Target, an HTH luxR-type domain-containing protein from Bacteroidota (possibly one domain of it): MIEQNFVQDKDWDDFRQIFEQVHQDFFQRLQRNSQDLTPSDLRLASLIRLNIPSKDIAVVLGISPDSLRIARYRLRKKLGMTQGDSLSHFIGSL
Starting design, an antibody Fv with VH and VL, each numbered sequentially along the chain shown: VH: QVQLKESGPGLVAPSQSLSITCTVSGFEDTWSDDHWVRQPPGKGLEWLGVITYNGKAGYNSALMSRVSISKDNSKSQVFLKMKSLQTDDTAMYYCARIDSDPKKPDRIHFYWGQGTSVTVSS VL: QAVVTQESALTTSPGETVTLTCRSSTGADITENPVNWVQEKPDHLFTGLIGGTSNRNPGVPARFSGSLIGDKAALTITGAQTEDEAIYFCALNLHFQLVFGGGTKLTVL

The two are predicted to dock like this:
Amino acid sequence: MIEQNFVQDKDWDDFRQIFEQVHQDFFQRLQRNSQDLTPSDLRLASLIRLNIPSKDIAVVLGISPDSLRIARYRLRKKLGMTQGDSLSHFIGSL
Amino acid sequence: QVQLKESGPGLVAPSQSLSITCTVSGFEDTWSDDHWVRQPPGKGLEWLGVITYNGKAGYNSALMSRVSISKDNSKSQVFLKMKSLQTDDTAMYYCARIDSDPKKPDRIHFYWGQGTSVTVSS
Amino acid sequence: QAVVTQESALTTSPGETVTLTCRSSTGADITENPVNWVQEKPDHLFTGLIGGTSNRNPGVPARFSGSLIGDKAALTITGAQTEDEAIYFCALNLHFQLVFGGGTKLTVL
């Protein structure tokens, strides 16, 4: 059910509002780490924050597993995580 | 066409420092991560470190006290500096680029330099 | 502490399909991290083949392809040629650290 709500822009906007009620300041805290974060990066980070398995993240975002692998790699790069915790652990601590 | 060319000193005396420059041509992508790798004679590949597009560096933990990586984007150059060289630092040294185009988010390419030989000998 | 393992040697013949594999020993996630492939020919001539697990570099012949088979990364050469005789390394990109395998020597007879 949540997976289908992320494909379109209006579904994302609705999800973001609900997400921010539960995880206040999450996107602000995330964006302190990088000026290069795109809406797609924010969508990916929110799904990681919810502990959604990678295969289900790919379905929710409407992308291939290969594209998700690259998207995770790029998100780590933007966050400057060259020596540190896993992406899931870092995002989970926000 | 993307090309990576390493330029280094060739011969280094023991205990001295090494500086190698990797010059990248045929590309203006600022989203690339640049790695340094070496291959000692008759051995496999050893990763030395990386510098990411935003200037963050990471290093092989066994070598991090001796290795420094930096870059100059205005000259399309990446630098390896290594101190306290010994004879077992003799190797071919390569720069390698993992390149991604921000306009083509599914595309990552792996480019490899031609290498430069470094011999540490008294 | 991930250790990446490849076949030490494989032999094939011209026109055959051969698959080289790359696996991790420590729970490093081959399926969730990019794997790169590089070819080494005599006199230390390295050529990047595959980035991001499956992305063939411009100019690399179409007979080379990268994929996942289960929890292993794979380099497949469809219709091997004599000039494909080389050493092939995979590199797991684990949190911006490249973890290289020991290399596979491919002989084409």

LuxR-type helix-turn-helix domains are typically DNA-binding. The site on this target is mostly helical, running through S54, D66, R69, I70, R72, Y73, R74, R76, K77 and K78, with loop residues D36 and G80 to S86 at its edges. It is rich in arginine and lysine, but I70 and Y73 offer a less polar patch. In the starting design, VH reaches K77, Y73, R74 and D36, while VL covers R69, Y73, R76 and the loop near M81 and T82. The structures are modelled and the binding effects are judged by computer from how a model rates each interface; nothing here is measured. Each round starts from the working design, the best so far.

Round 1 is VH Y53N, in CDR-H2, and it ranks about level with the working design, which stays as it is. Y53 hydrogen-bonds to target D36 and lies against target K77. N53 gives up both the D36 bond and the aromatic surface, but forms a hydrogen bond to K77. One polar contact may roughly make up for the other.

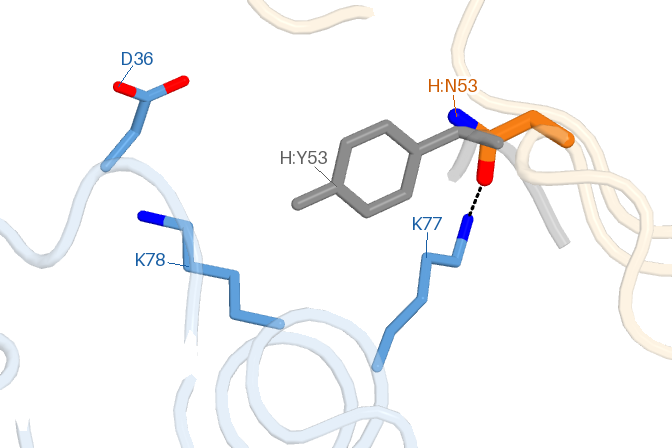
VH Y53N, with the old side chain in gray, the new one in orange and target residues D36, K77 and K78 in blue. Each close-up shows one of several predicted models, with close polar atoms joined by dashes; the text counts only contacts that most of the models share.

Round 2 is VH G58N, also in CDR-H2. Predicted affinity hardly moves, and the change is not carried forward. G58 only grazes target T82 and Q83 at the edge of the site. The model does not place N58 with confidence, so there is no sign that the added polar side chain finds a partner there.

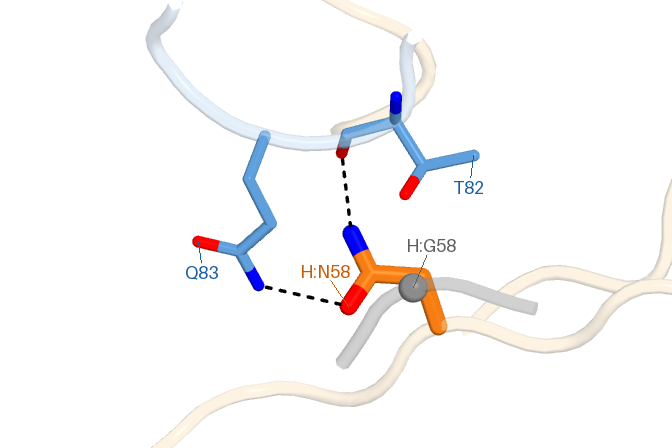
VH G58N beside target residues T82 and Q83.

Round 3 is VH I108T, in CDR-H3, and it ranks lower; I108 stays. The isoleucine sits against target I70 and Y73, the less polar patch of the site. T108 has no reliable placement. Threonine is smaller and more polar, so a likely reason is that it covers this patch less well.

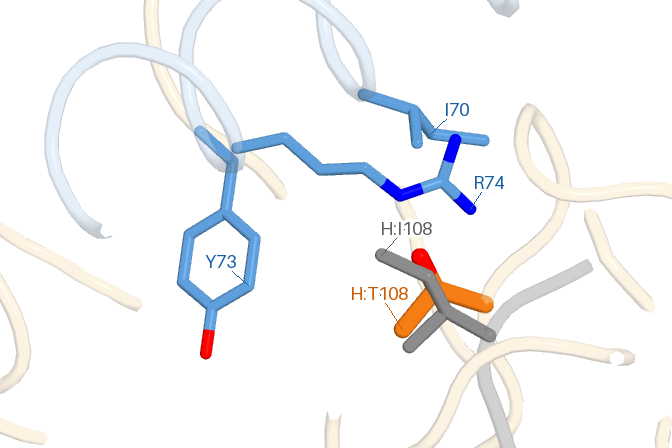
VH I108T near target residues I70, Y73 and R74.

Round 4 is VH I108R, at the same position. Predicted binding is weaker again, and the working design is unchanged. In place of a greasy side chain against target I70 and Y73, the change offers a long, positively charged one, and the model finds no dependable position for it. Target R69 and R74 are close by, so like charges probably add to the loss of hydrophobic contact.

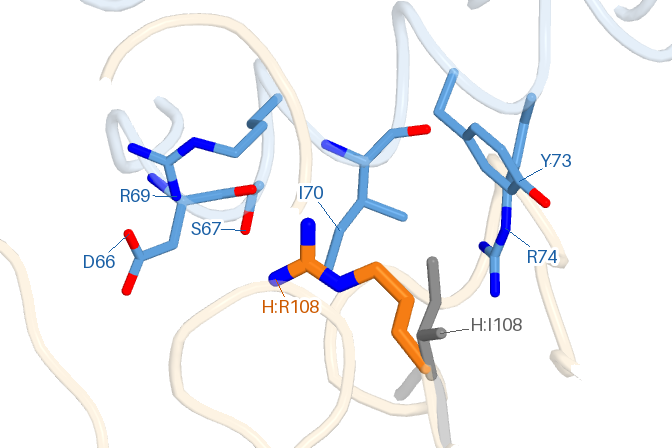
VH I108R, laid onto the earlier design's pose, with target residues D66, S67, R69, I70, Y73 and R74.

Round 5 is VH W31E, in CDR-H1, and it ranks about the same, so W31 is kept. The tryptophan lies over target R74 and K78, and its backbone hydrogen-bonds to K77. E31 keeps that backbone bond and gains a salt bridge with R74, while VH S100 loses its hydrogen bond to K77. The new charge pairing may be offset by the lost aromatic surface.

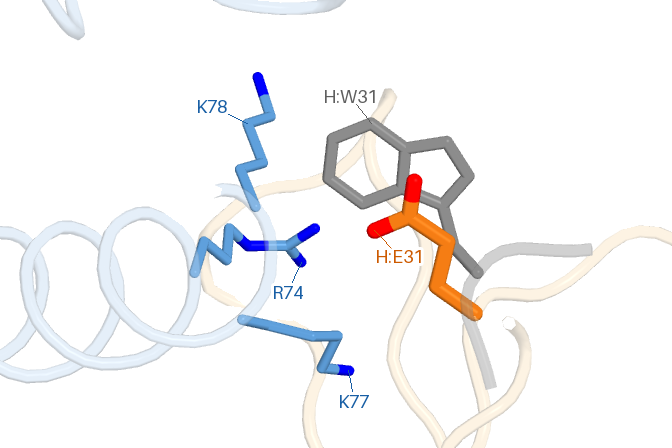
VH W31E with target residues R74, K77 and K78.

Round 6 is VL S54H, in CDR-L2. It makes no clear difference to predicted affinity, and the serine remains. VL S54 hydrogen-bonds to target D66. The larger histidine could in principle do the same, but its position is uncertain in the model, so the contacts do not explain why the ranking holds.

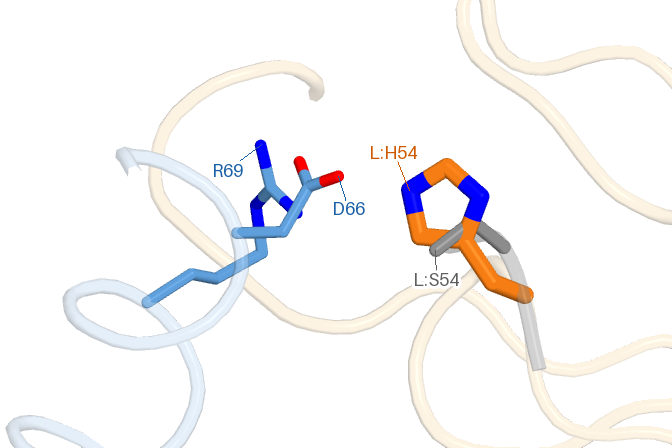
VL S54H near target residues D66 and R69.

Round 7 is VH D33Y, in CDR-H1, and predicted binding weakens; D33 stays. The aspartate hydrogen-bonds to target Y73 and forms a salt bridge with target K77. Tyrosine can still hydrogen-bond, but it is bulkier and carries no negative charge, and the model cannot place it with confidence. Losing the charge opposite a lysine is the simplest explanation.

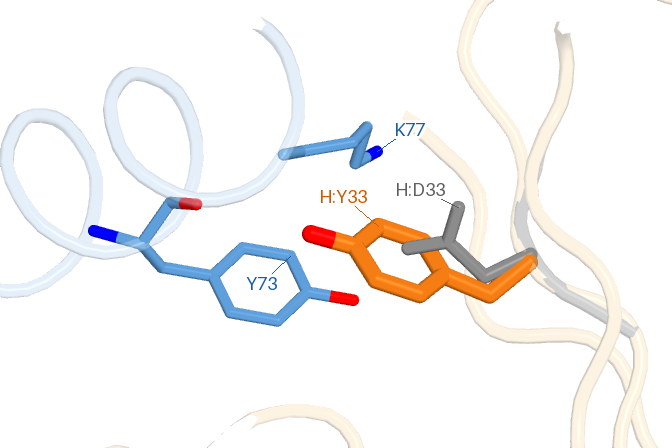
VH D33Y, laid onto the earlier design's pose, with target residues Y73 and K77.

Round 8 is VH I108L, a return to the CDR-H3 position of rounds 3 and 4. This one ranks higher and becomes the new working design. L108 touches the same two target residues as I108 did, I70 and Y73, so the list of contacts does not show where the gain comes from. Leucine is as hydrophobic as this patch seems to need, and its different branching may simply fit better.

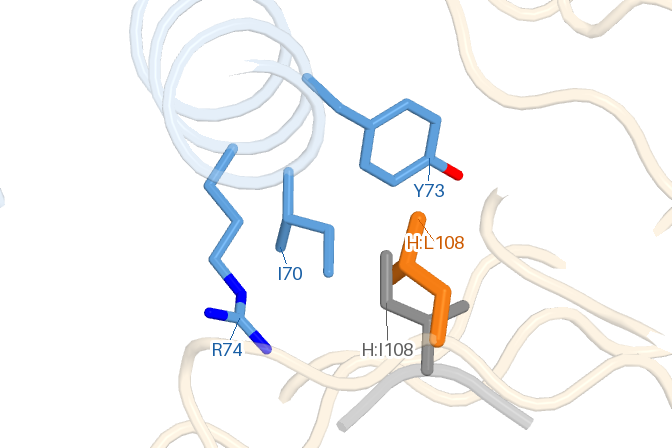
VH I108L against target residues I70, Y73 and R74.

Round 9 is VH D33N, and predicted affinity falls sharply. The working design keeps D33. Asparagine is close to aspartate in size and is still polar, but it is neutral, so it cannot form the salt bridge with target K77. The model gives N33 no trustworthy position. With size nearly constant, the missing charge is the likeliest cause.

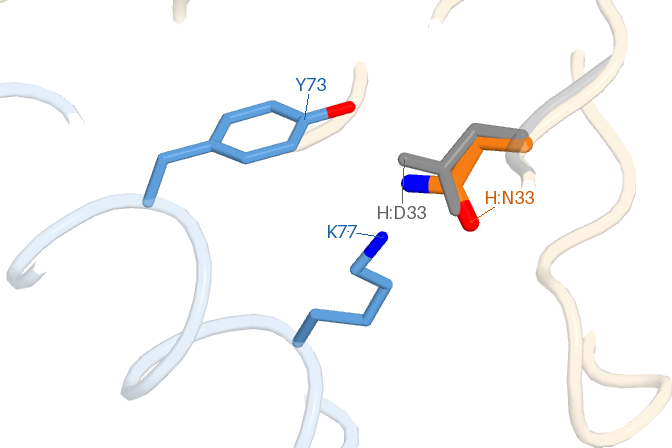
VH D33N, laid onto the earlier design's pose, with target residues Y73 and K77.

Round 10 joins two changes, VH Y53L/VL G52A, and the pair ranks lower, so neither is kept. VH Y53 brings a hydrogen bond to target D36 and contact with K77; VL G52 has only a slight touch on R69. Neither new residue is placed reliably. Leucine cannot make a side-chain hydrogen bond, which may hurt beside D36 and K77, but the round cannot separate its effect from that of the alanine.

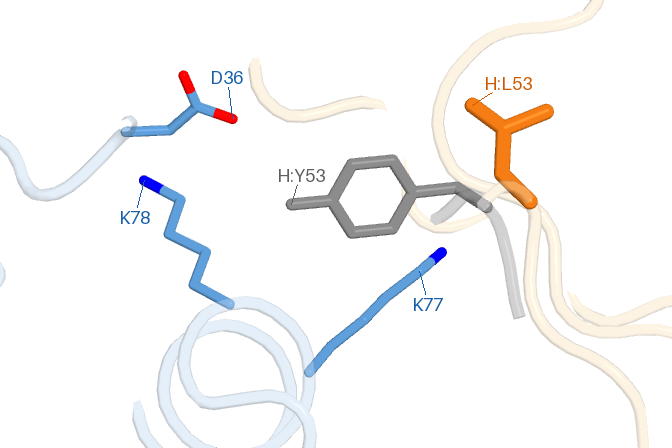
VH Y53L, one of the round's two changes, near target residues D36, K77 and K78.

Round 11 is VL N93M, in CDR-L3. The ranking is essentially unchanged, and N93 stays. Both residues rest on target Y73. Around them, the backbone of VH A57 gains a hydrogen bond to T82 and VL N33 gains one to R76, while VL T53 loses contact with R69 and VL H95 with R76. These gains and losses may roughly cancel.

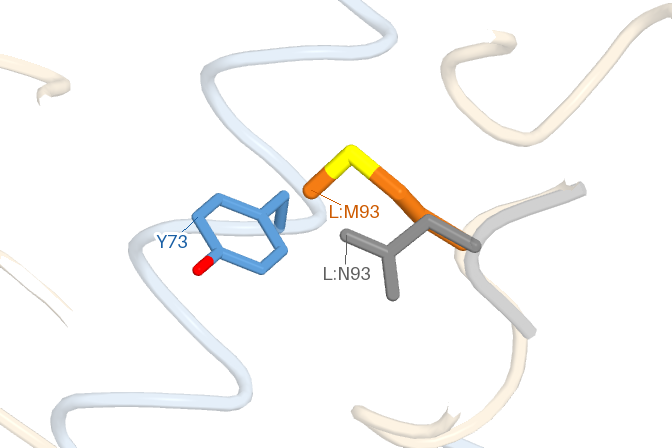
VL N93M beside target residue Y73.

Round 12 is VH S100Y, in CDR-H3, and predicted binding is much weaker; the serine is retained. S100 is small and makes two hydrogen bonds, one from its backbone to target R74 and another to K77. Y100 has no settled position in the model. Its bulk probably disturbs a spot where a small residue was already well engaged.

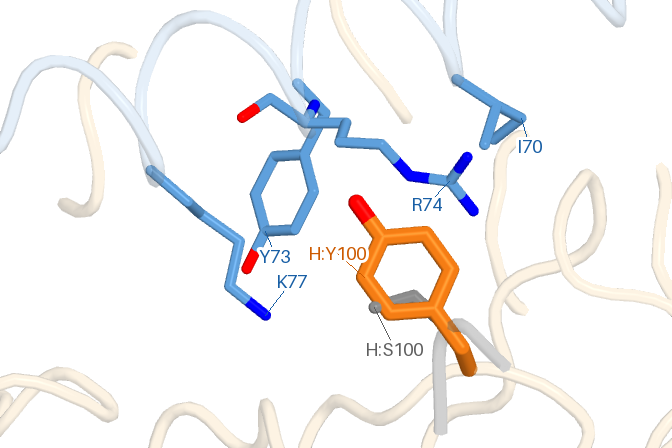
VH S100Y with target residues I70, Y73, R74 and K77.

Round 13 makes two changes together, VH S100E/VL P34I. The pair ranks higher, and both go into the working design. E100 trades the serine's hydrogen bonds for salt bridges with target R74 and K77, while I34, in CDR-L1, covers R69 and Y73 as P34 did. Nearby, VH A57 gains a backbone bond to T82 and VL H95 meets G84, but VH K104 loses a backbone bond to R74 and VL T53 its contact with R69. A negative charge between two positive ones is an appealing reason, though the share owed to I34 is unknown.

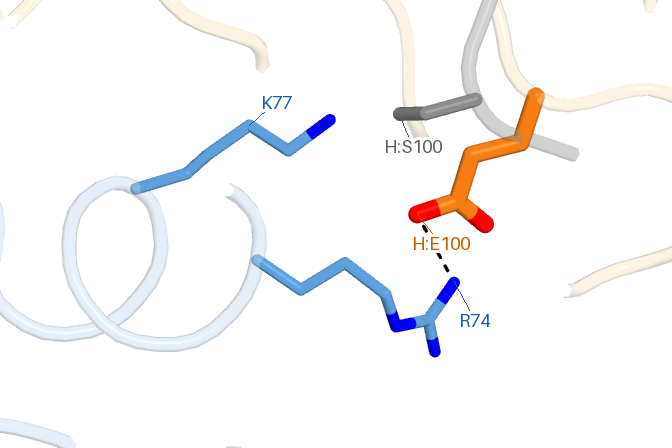
VH S100E, one of the round's two changes, with target residues R74 and K77.

Round 14 is VL T53Y, in CDR-L2, and it ranks lower, so T53 remains. The threonine just brushes target R69, whereas Y53 lies fully against it. That local gain comes with losses: VL L68 leaves R69 and VL H95 leaves G84. The larger ring may be displacing neighbors that were already doing useful work.

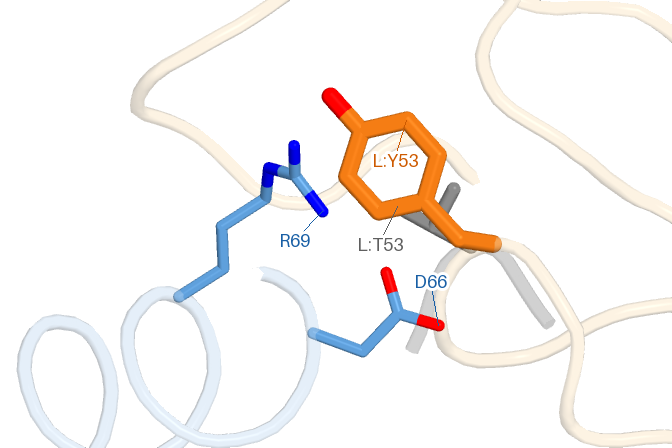
VL T53Y near target residues D66 and R69.

Round 15 is VL F96L, in CDR-L3. Predicted affinity rises by a large margin, and L96 joins the working design. F96 touches target Y73, R76, K77 and T82; L96 keeps all four and adds M81. VH Y53 also gains contact with D36 and K78, although VH D33 loses its salt bridge with K77. A smaller, flexible, still hydrophobic side chain may let the two surfaces settle together better, but the contacts alone hardly account for so large a rise.

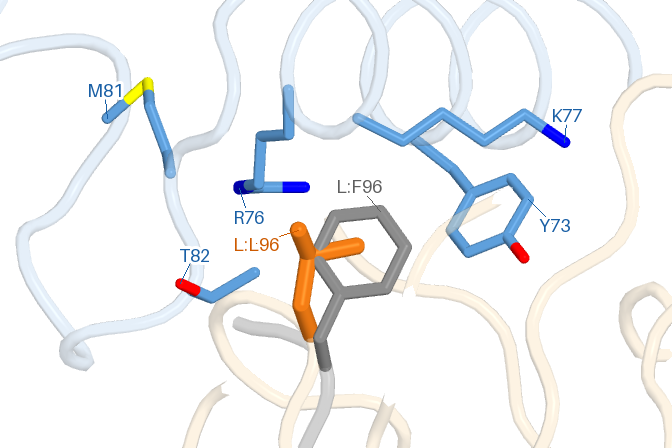
VL F96L with target residues Y73, R76, K77, M81 and T82.

Round 16 pairs two light-chain changes, VL I30Q/N93F, and predicted binding is weaker; neither is adopted. Q30 grazes target R69 just as I30 did, and F93 still sits on Y73. Elsewhere, VH D33 regains its salt bridge with K77, VH D106 hydrogen-bonds to S67 and VL E32 pairs with R76. Against that, VL T31 loses its backbone bond to R69, N33 its bond to R76 and I34 its contact with I70. The losses appear to outweigh the gains, and neither change can be singled out.

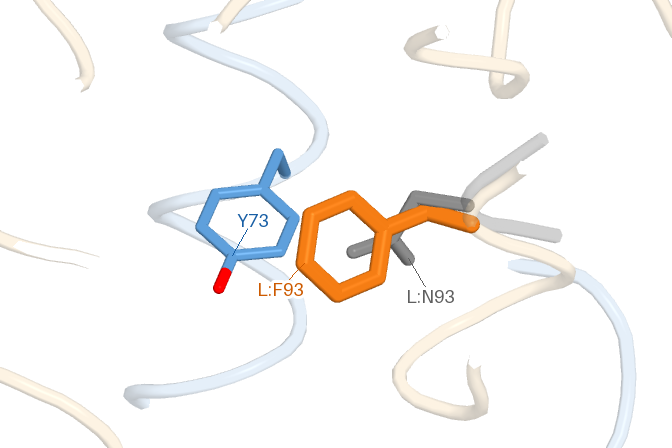
VL N93F, one of the round's two changes, beside target residue Y73.

Round 17 is VH N54S, in CDR-H2, and it ranks about even with the working design, which keeps N54. The asparagine has only light contact with target K77 and K78, and the serine has no lasting contact with the target at all. VL E32 gains a hydrogen bond to target S54. Little was at stake at this position, which fits the flat result.

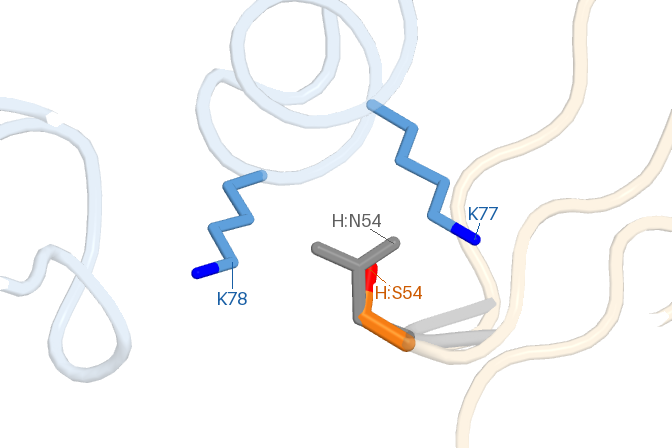
VH N54S near target residues K77 and K78.

The best design overall is therefore the one reached in round 15, with VH S100E/I108L and VL P34I/F96L, and it is predicted to bind far better than the start: VH: QVQLKESGPGLVAPSQSLSITCTVSGFEDTWSDDHWVRQPPGKGLEWLGVITYNGKAGYNSALMSRVSISKDNSKSQVFLKMKSLQTDDTAMYYCARIDEDPKKPDRLHFYWGQGTSVTVSS VL: QAVVTQESALTTSPGETVTLTCRSSTGADITENIVNWVQEKPDHLFTGLIGGTSNRNPGVPARFSGSLIGDKAALTITGAQTEDEAIYFCALNLHLQLVFGGGTKLTVL

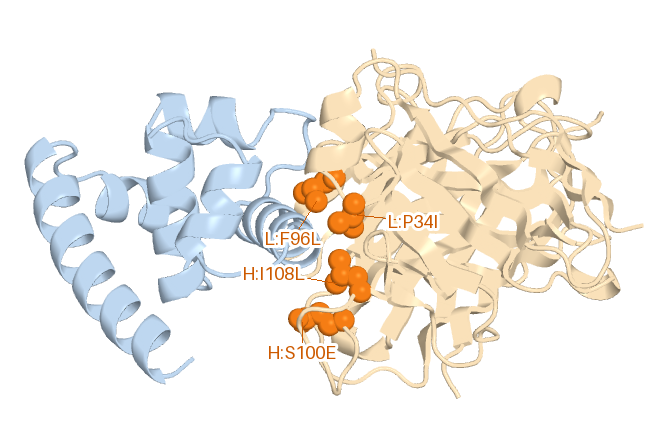
The whole final complex, target in pale blue and binder in pale orange, with the side chains that differ from the start shown as orange spheres.

What the predictions favor on this target is a hydrophobic center ringed by well-placed polar and negative groups. VH 108 faces I70 and Y73 and wants a hydrophobic side chain: leucine ranks above isoleucine, while threonine and arginine both rank lower. VL 96 spans Y73, R76, K77, M81 and T82, and leucine is strongly preferred there to phenylalanine.

Near the basic residues, negative charge looks useful. VH D33 is best left alone, since both the neutral asparagine and the tyrosine rank lower; in the final model it keeps its hydrogen bond to Y73 but not the salt bridge with K77, so charge may not be its whole role. Glutamate at VH 100 pairs with R74 in the final model, but it was tested only alongside VL P34I, so its own credit is unproven. Tyrosine at VH 100 is best avoided. Charge is not a cure-all either, as glutamate at VH 31 brings no gain.

VH 53 tolerates asparagine, and leucine there did poorly, though only in company with VL G52A. On the light chain, tyrosine at VL 53 is disfavored despite touching R69 more, and phenylalanine at VL 93 is doubtful, having been tried only with I30Q. VH 54, VH 58, VL 54 and VL 93 (as methionine) accept the single changes tried without clear benefit, so they look like poor places to seek large gains. More contact is not in itself better: what counts is whether a new side chain suits its neighbors without costing contacts elsewhere.